# Reading a minibinder's interface with glutathione S-transferase

The surface this binder covers, on a glutathione S-transferase from Gammaproteobacteria, is mostly helical, with exposed aromatic and aliphatic side chains among charged ones. The binder has 66 residues and three helices.

Target sequence: MVTVYHVKGTRGVRVIWLCEELGIPYEVEVIDFSPRFKSSPEWRSKSPTGKVPAVTVDGFTMFESGAVCDYLLDRYGAGRLQPAPGSTDSALCRQWSWFAEATFARPLGEIVNHNRVAPAGGQVDFVIEDCKARSRICIAAIEDVV

Starting binder sequence: MKKEIFSPTFLIYLGQAIFSYADKEGKKDELAKELEEKYKEIIEKAGDNPEEEEEAEKKFKIAEEF

In silico complex, binder last:
């Protein structure tokens, strides 16, 4: 049994999708995303920074959606959805998966965060435009290899 | 070559990032529109199998409902 501790529109979608793809029984527990809950000792025991998702698999709890997906693939995948371990194809798939999270998604999240938290008139236009430029560089790099 | 280096997890990570951004910034956001269009093109080229693309999209939509 996989339990996904989730907030709509966030990275937990990656885990839910994988459970659907592999036919893994799962449930979704929608959490309270308020500052009070996110800082609670109970939640922080599952997610050290208060972020989502956290995932429990038969009493084993972890966070970081990419690591969760890698674990579920190893445990339940039976060789599906990824190249053979140790192959160069596997290395490149890992490279691009990390790129998607660490290089591409980061500037997008920064734009959203700036627009959400900045006081009226306080957005730093140069920062936002740099994030947009970075996003375009990333998507172009992906386009070049398909 | 089917671009096997672009695993289904990569395509989902890419899609989740784009659609989450678009949802939060709105449909009129120029970057969101551009990224969504490019994502569709990438999926079409990377998948090369319409049946697999259709199945992946259905499961991603199920996941998004949560």
């Amino acid at each position: 049994m996989v339990t996904v501790y989730h907030v709509k529109g966030t990275r937990g979608v990656r885990v839910i999708w994988l459970c659907e793809e592999l036919g893994i029984p799962y449930e979704v527990e929608v959490i309270d995303f308020s500052p009070r809950f996110k800082s609670s000792p109970e939640w922080r025991s599952k997610s050290p920074t208060g972020k989502v998702p956290a995932v429990t698999v038969d009493g084993f709890t972890m966070f970081e959606s990419g690591a969760v997906c890698d674990y579920l693939l190893d445990r339940y995948g039976a060789g599906r959805l990824q190249p053979a371990p140790g192959s160069t194809d596997s290395a490149l798939c890992r490279q691009w998966s990390w790129f998607a999270e660490a290089t591409f998604a980061r500037p997008l999240g920064e734009i959203v965060n700036h627009n959400r938290v900045a006081p009226a008139g306080g957005q730093v236009d140069f920062v936002i435009e740099d994030c947009k430029a970075r996003s375009r560089i990333c998507i172009a790099a992906i386009e070049d290899v398909v | 070559m089917k671009k096997e280096i672009f695993s289904p997890t990569f395509l989902i990570y890419l899609g989740q990032a784009i659609f989450s951004y678009a949802d939060k910034e709105g449909k009129k956001d120029e970057l969101a529109k551009e990224l969504e269009e490019k994502y569709k093109e990438i999926i079409e080229k990377a998948g090369d199998n319409p049946e697999e693309e259709e199945e992946a999209e259905k499961k991603f939509k199920i996941a998004e409902e949560f």

All structures and outcomes here come from computer prediction, not from experiment. Each variant is built on the running best, initially the starting binder, and substitutions always refer to binder residues.

## 1. S7G/K24E/E25V

Can the S7G/K24E/E25V variant out-bind the running best? No, it is predicted to tie. E24 trades a hydrogen bond to the target's G9 backbone for a salt bridge with its R116. V25 loses the hydrogen bond to target N115, and G7 only grazes target C93. Gains and losses may cancel.

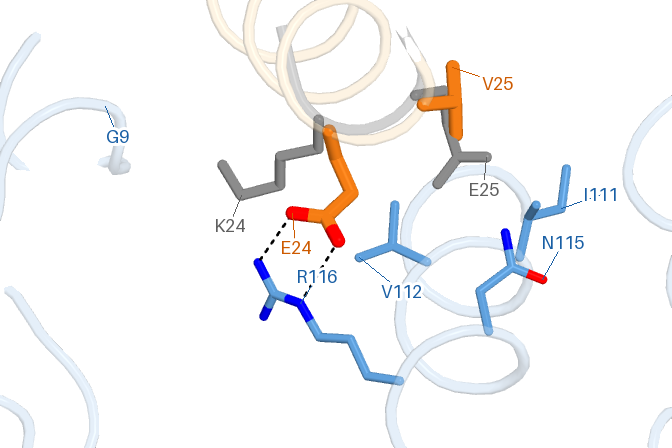
K24E and E25V near target G9, V112, N115 and R116, with old side chains gray, new ones orange and target residues blue. These views use one predicted model apiece and draw its polar contacts as dashes; the text follows the consensus of the predictions, so the two can differ.

## 2. F10W/I12V/K38G/E64R

Could you tell me whether F10W/I12V/K38G/E64R improves affinity? No, predicted affinity is steady. W10 still lies against target W96 and I142, while the shorter V12 keeps target W17 but loses R14. The salt bridge to target E143 and a backbone hydrogen bond to target K8 disappear, so neither seems essential here.

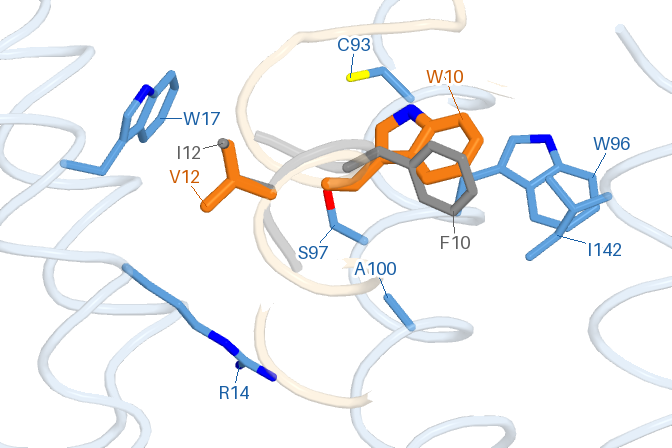
F10W and I12V among target R14, W17, W96 and I142.

## 3. P8I/Y21F/E25V/F66K

Tell me whether P8I/Y21F/E25V/F66K leaves binding better or worse. Neither; modelled binding looks about equal. I8 keeps target L81 and exchanges W17 for E21 and L73, while V25 again loses contact. F21 holds the target's L108, I111 and V112 without a hydroxyl. K66 retains target I16, Y26 and V28, perhaps through lysine's long hydrocarbon stem.

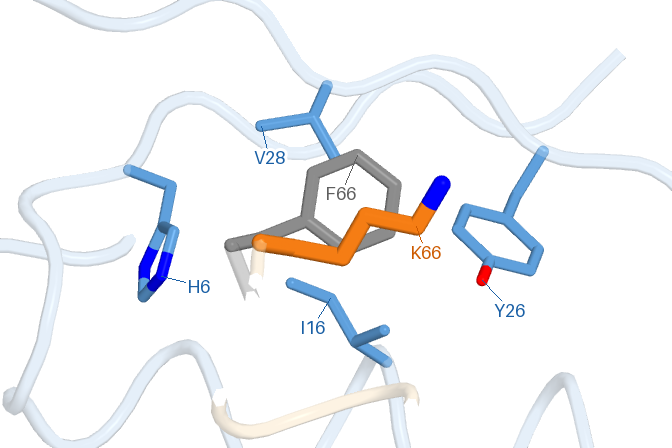
F66K beside target I16, Y26 and V28.

## 4. K3R/F10N/K24R/F60L

Does K3R/F10N/K24R/F60L out-bind the running best? No, the prediction is a tie. N10 gives up target A100 and I142 but hydrogen-bonds to S97 and the C93 backbone, which may compensate. R24 sits near the like-charged target R116, L60 only brushes the surface, and position 3 still has no lasting contact.

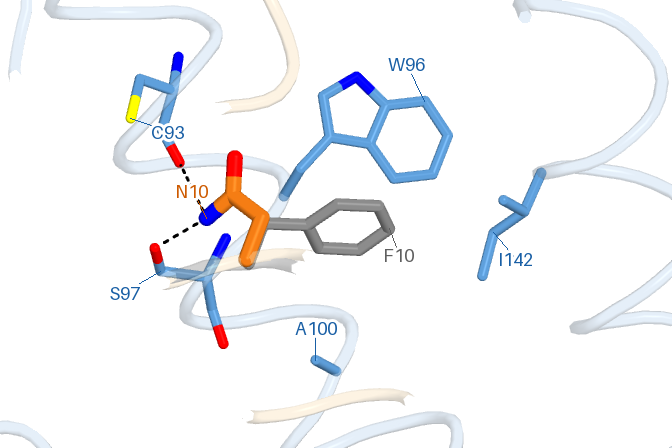
F10N with target C93, W96 and S97.

## 5. A17V/L35I/K59I

Would A17V/L35I/K59I improve affinity? No, predicted affinity drops. V17 keeps alanine's partners, but I35 loses target F104 and I139, retaining only L108. I59 forfeits the salt bridge to target E21, although binder K58 picks one up. Isoleucine branches close to the backbone and may fit position 35 poorly, but no substitution is isolated.

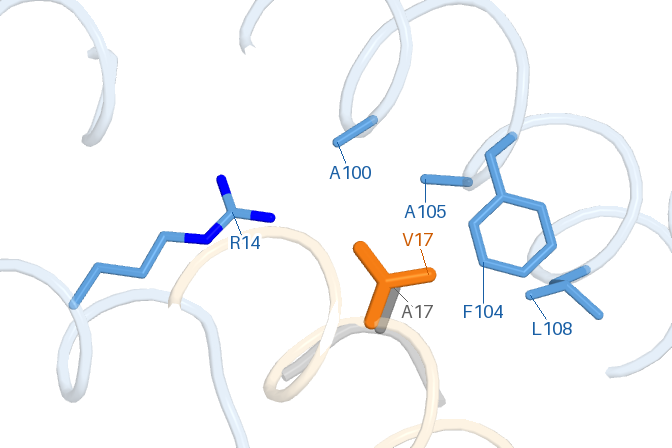
A17V facing target F104 and A105.

## 6. I5L/F10I/L35M/I62V

Is binding better or worse with I5L/F10I/L35M/I62V? Neither; it is computed to be about equal. Unlike isoleucine, the flexible M35 still reaches target F104 and I139. L5 and I10 both touch target W96, and V62 stays against target E20. These hydrophobic exchanges appear to preserve enough packing.

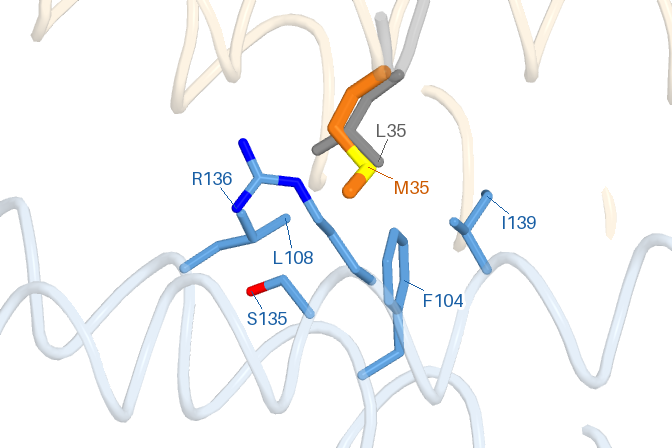
L35M among target F104, S135, R136 and I139.

## 7. F10H/Y13R/L14E/E25A

Can F10H/Y13R/L14E/E25A beat the running best? No, it is predicted to fall short. R13 brings a positive charge beside the target's R14. Binder E14 forms a salt bridge with that arginine, but abandons target F104 and I142 and approaches the negative E101. H10 also leaves target I142, and A25 loses the bond to target N115. The new polar contacts probably cannot repay the lost hydrophobic packing.

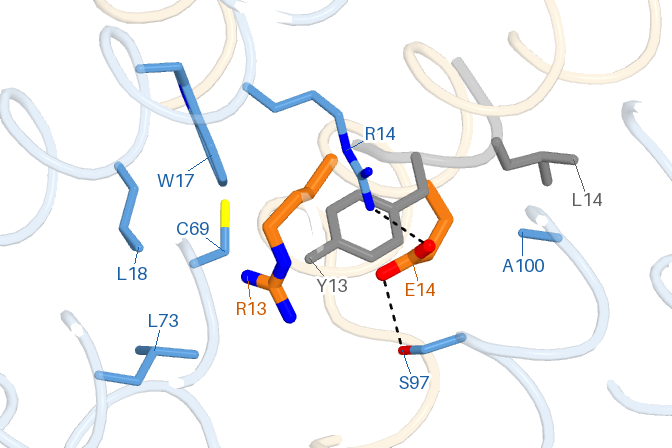
Y13R and L14E near target R14, W17, C69 and S97.

## 8. F6W/K24M/K38I/E64K

Could you tell me whether F6W/K24M/K38I/E64K improves affinity? No, predicted affinity drops sharply. The variant cannot be placed reliably, so its contacts offer no explanation. Positions 24, 38 and 64 have accepted other changes, which casts some suspicion on the bulkier W6, where phenylalanine nestled against target W96, V145 and V146.

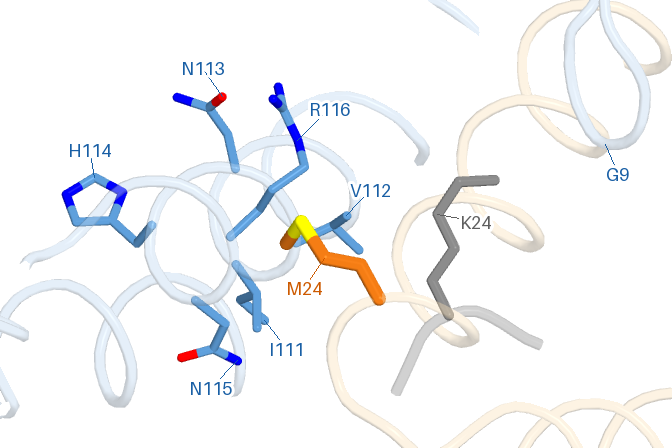
K24M, overlaid on the earlier design's pose, near target G9, V112 and R116.

## 9. F6I/S7D/F10Y/I18V

Tell me whether F6I/S7D/F10Y/I18V leaves binding better or worse. Far worse, by prediction. D7, Y10 and V18 keep their predecessors' partners, whereas I6 loses target W96 and V145 and holds only V146. Phenylalanine may fit position 6 especially well, though burying a new charge or hydroxyl could also contribute.

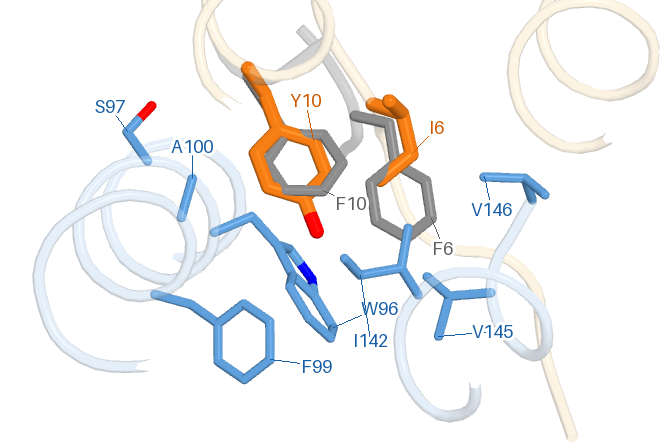
F10Y and F6I beside target W96, I142, V145 and V146.

## 10. K3R/E34A/L35Q

Can the K3R/E34A/L35Q variant out-bind the running best? No, it is predicted to fall far short, and its placement is uncertain. Alanine cannot maintain the salt bridge to target R136, and glutamine puts a polar amide where leucine met target F104, L108 and I139. Either could matter; K3R has already appeared in a tie.

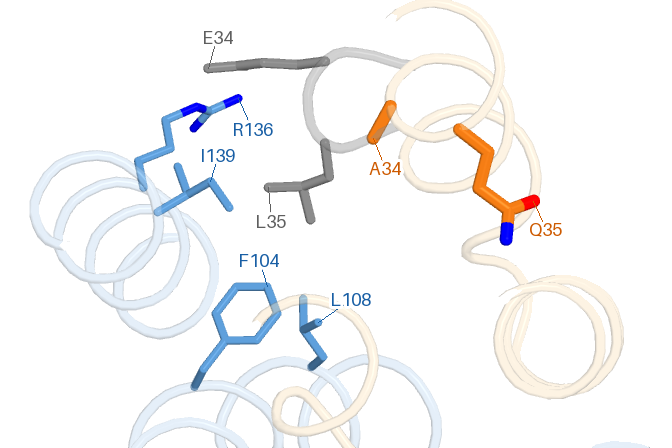
L35Q and E34A, overlaid on the earlier design's pose, near target F104, L108, R136 and I139.

## 11. Y13M/L14A/A63S

Does Y13M/L14A/A63S raise affinity? No, computed affinity is steady. M13 keeps target R14, G66 and S97 and adds A100 and E101. A14 retains target F104 but loses I142, and S63 makes only glancing contact. Compared with variant 7, this suggests that positions 13 and 14 accept smaller nonpolar residues more readily than charged ones.

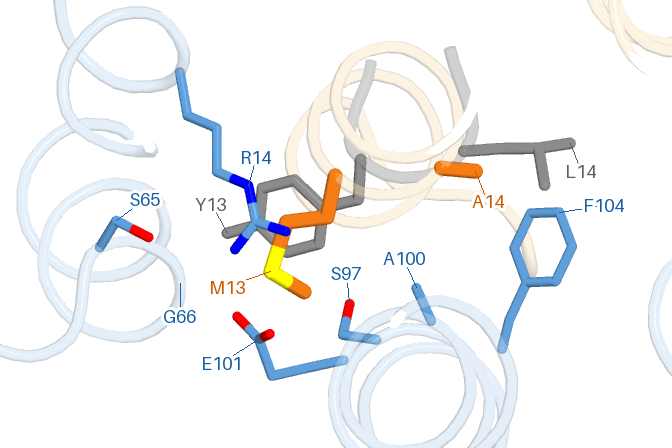
Y13M and L14A among target R14, G66, A100 and F104.

## 12. Y13W/L31Q/K59E

Is binding better or worse with Y13W/L31Q/K59E? Far worse in the prediction, with no dependable bound arrangement. Tryptophan may crowd the space by target G66 and C69. Q31 replaces a leucine that lay along target K132 and R136, and E59 would face the acidic target E20 and E21. These possible causes cannot be separated.

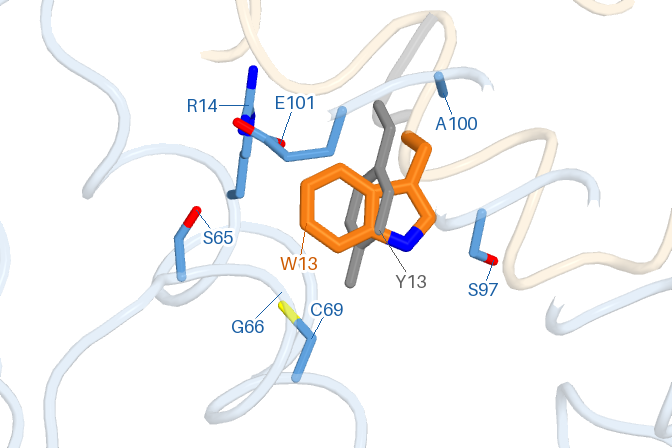
Y13W near target R14, G66, C69 and S97.

## 13. E4D/F60M/I62K/E64F

Can E4D/F60M/I62K/E64F out-bind the running best? Yes, it is predicted to, and all four substitutions carry forward. K62 adds a salt bridge to target E20. F64 covers target V13 while keeping the backbone hydrogen bond to K8, and M60 shifts from target V13 to W17. D4 touches target D89 despite their like charges. Better charge and shape matching along the third helix is a plausible explanation.

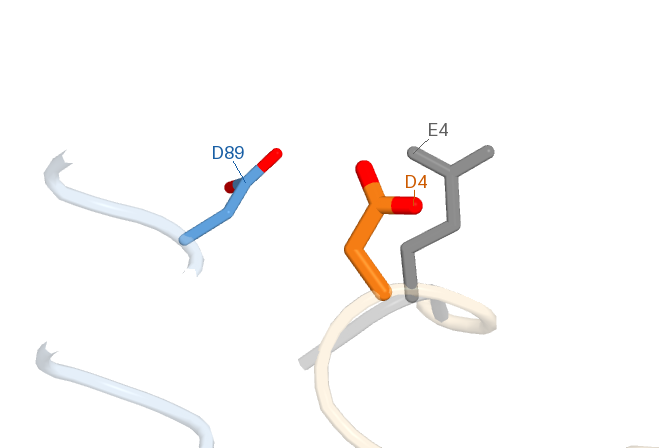
E4D beside target D89.

## 14. Y21N/F64I/F66E

Would Y21N/F64I/F66E improve affinity over the new running best? No, predicted affinity falls steeply. The small, polar N21 scarcely reaches target L108, I111 and V112. I64 keeps target V13 but loses the bond to K8, and E66 loses target Y26. Removing three aromatic rings probably leaves these hydrophobic patches poorly covered.

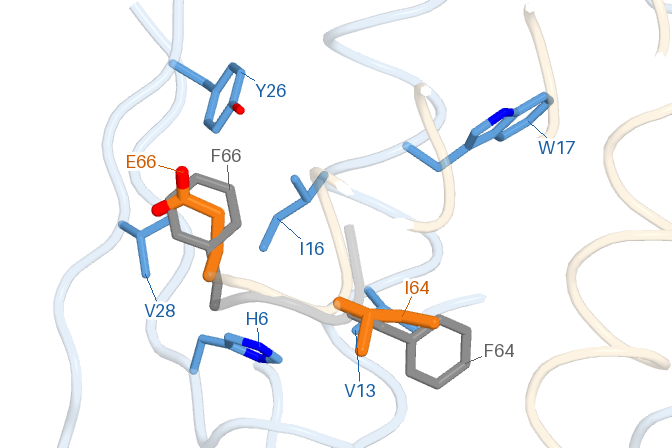
F66E and F64I near target V13, I16, Y26 and V28.

## 15. Y21F/E34D/K62P

Tell me whether Y21F/E34D/K62P leaves binding better or worse. Modelled binding is much worse. F21 keeps its three partners, and D34 preserves the salt bridge to target R136. P62, however, loses both packing and charge pairing with target E20. Proline also tends to disrupt helices, making it the likeliest, though unproven, cause.

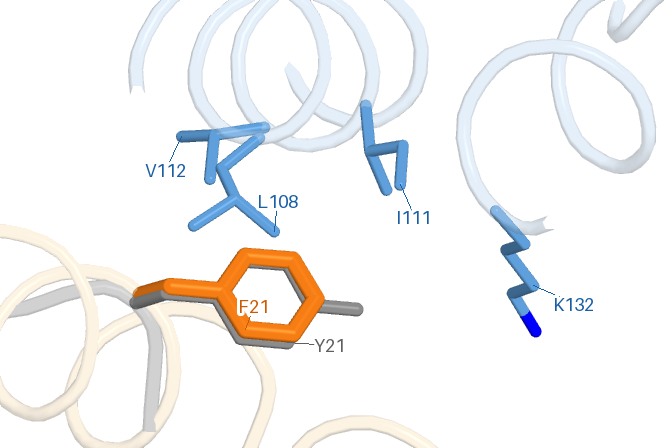
Y21F against target L108, I111 and V112.

## 16. D4E/I5Y/K59S/A63P

Can D4E/I5Y/K59S/A63P beat the running best? No, it is predicted to fall short. Y5 keeps target L92 but loses W96 and V145, and E4 moves off target D89. S59 offers target E21 only a hydrogen bond in place of a salt bridge. P63 gains target V13 but may strain the third helix.

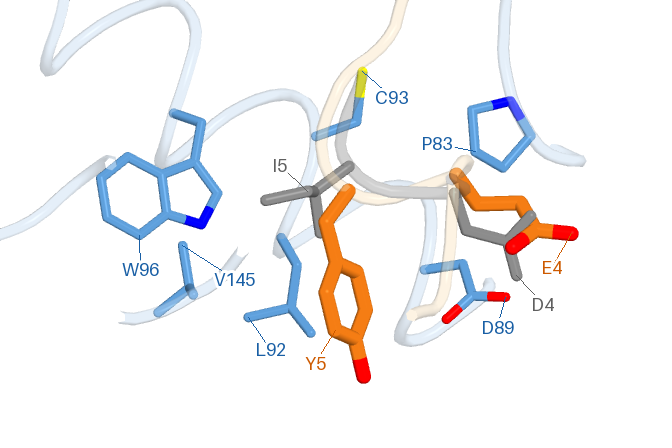
I5Y and D4E near target D89, L92, W96 and V145.

## 17. D4M/Q16Y/F66W

Could you tell me whether D4M/Q16Y/F66W improves affinity? No, computed affinity drops. Y16 hydrogen-bonds to the target's G9 and R11 backbone, but the bond to its R14 is lost, as is binder S20's bond to G9. W66 loses target Y26, and M4 moves to target P83. The larger rings may displace useful contacts.

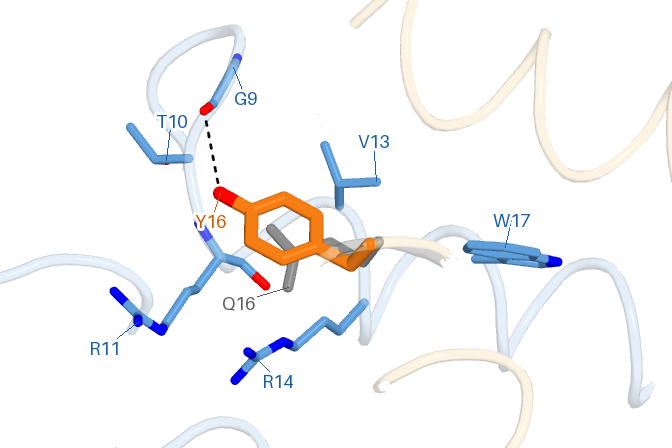
Q16Y among target G9, T10, R11 and R14.

## 18. P8I/Y21F/A56L

Is binding better or worse with P8I/Y21F/A56L? Better, by prediction, and all three substitutions are kept. L56 rests on target W17, which alanine hardly reached. I8 adds target E21 to its L81 contact, and F21 keeps tyrosine's partners. P8I and Y21F appeared in an earlier tie, which points tentatively to L56, but the accompanying residues differed.

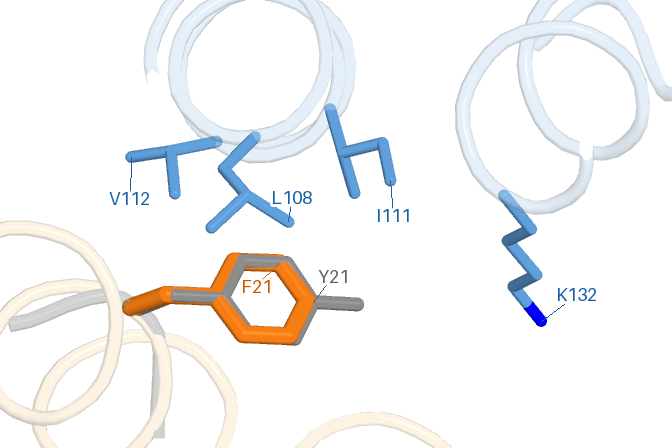
Y21F beside target L108, I111 and V112.

## What this target wants from a binder

The best design overall is variant 18, which carries E4D/P8I/Y21F/A56L/F60M/I62K/E64F. It is predicted to bind far better than the start, with a confidently modelled interface.

Final binder sequence: MKKDIFSITFLIYLGQAIFSFADKEGKKDELAKELEEKYKEIIEKAGDNPEEEEELEKKMKKAFEF

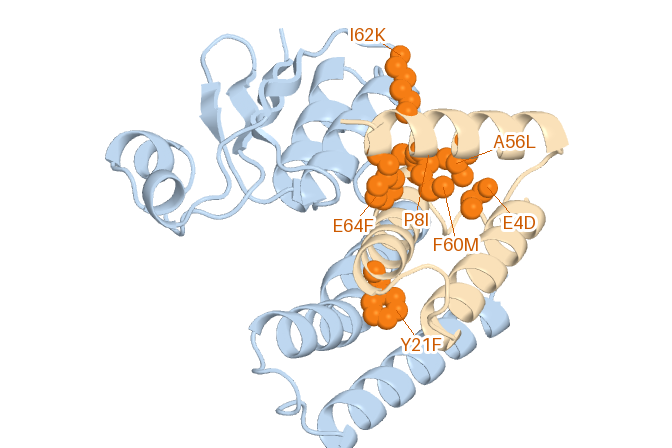
The final complex, with the target pale blue, the binder pale orange and side chains that differ from the start as orange spheres.

Because substitutions always came in groups, preferences at single positions are inferences. The predictions favor broad hydrophobic coverage: binder F6 on target W96, V145 and V146; an aromatic at binder position 21 on target L108, I111 and V112; and leucine or methionine at binder position 35 on target F104 and I139. Binder position 13 accepts tyrosine or methionine, and position 14 leucine or alanine, while positions 10, 24 and 25 tolerate more variety.

Along the third helix, they favor nonpolar side chains at binder positions 56, 60 and 64, covering target W17 and V13, and lysines at 59 and 62 opposite target E21 and E20. Elsewhere, they favor keeping binder Q16 by target R14 and an acidic residue at binder position 34 by target R136.

The predictions disfavor variants with charges at binder positions 13 and 14, polar amides at 21 or 35, larger rings at 6, 13 or 16, or proline within the third helix.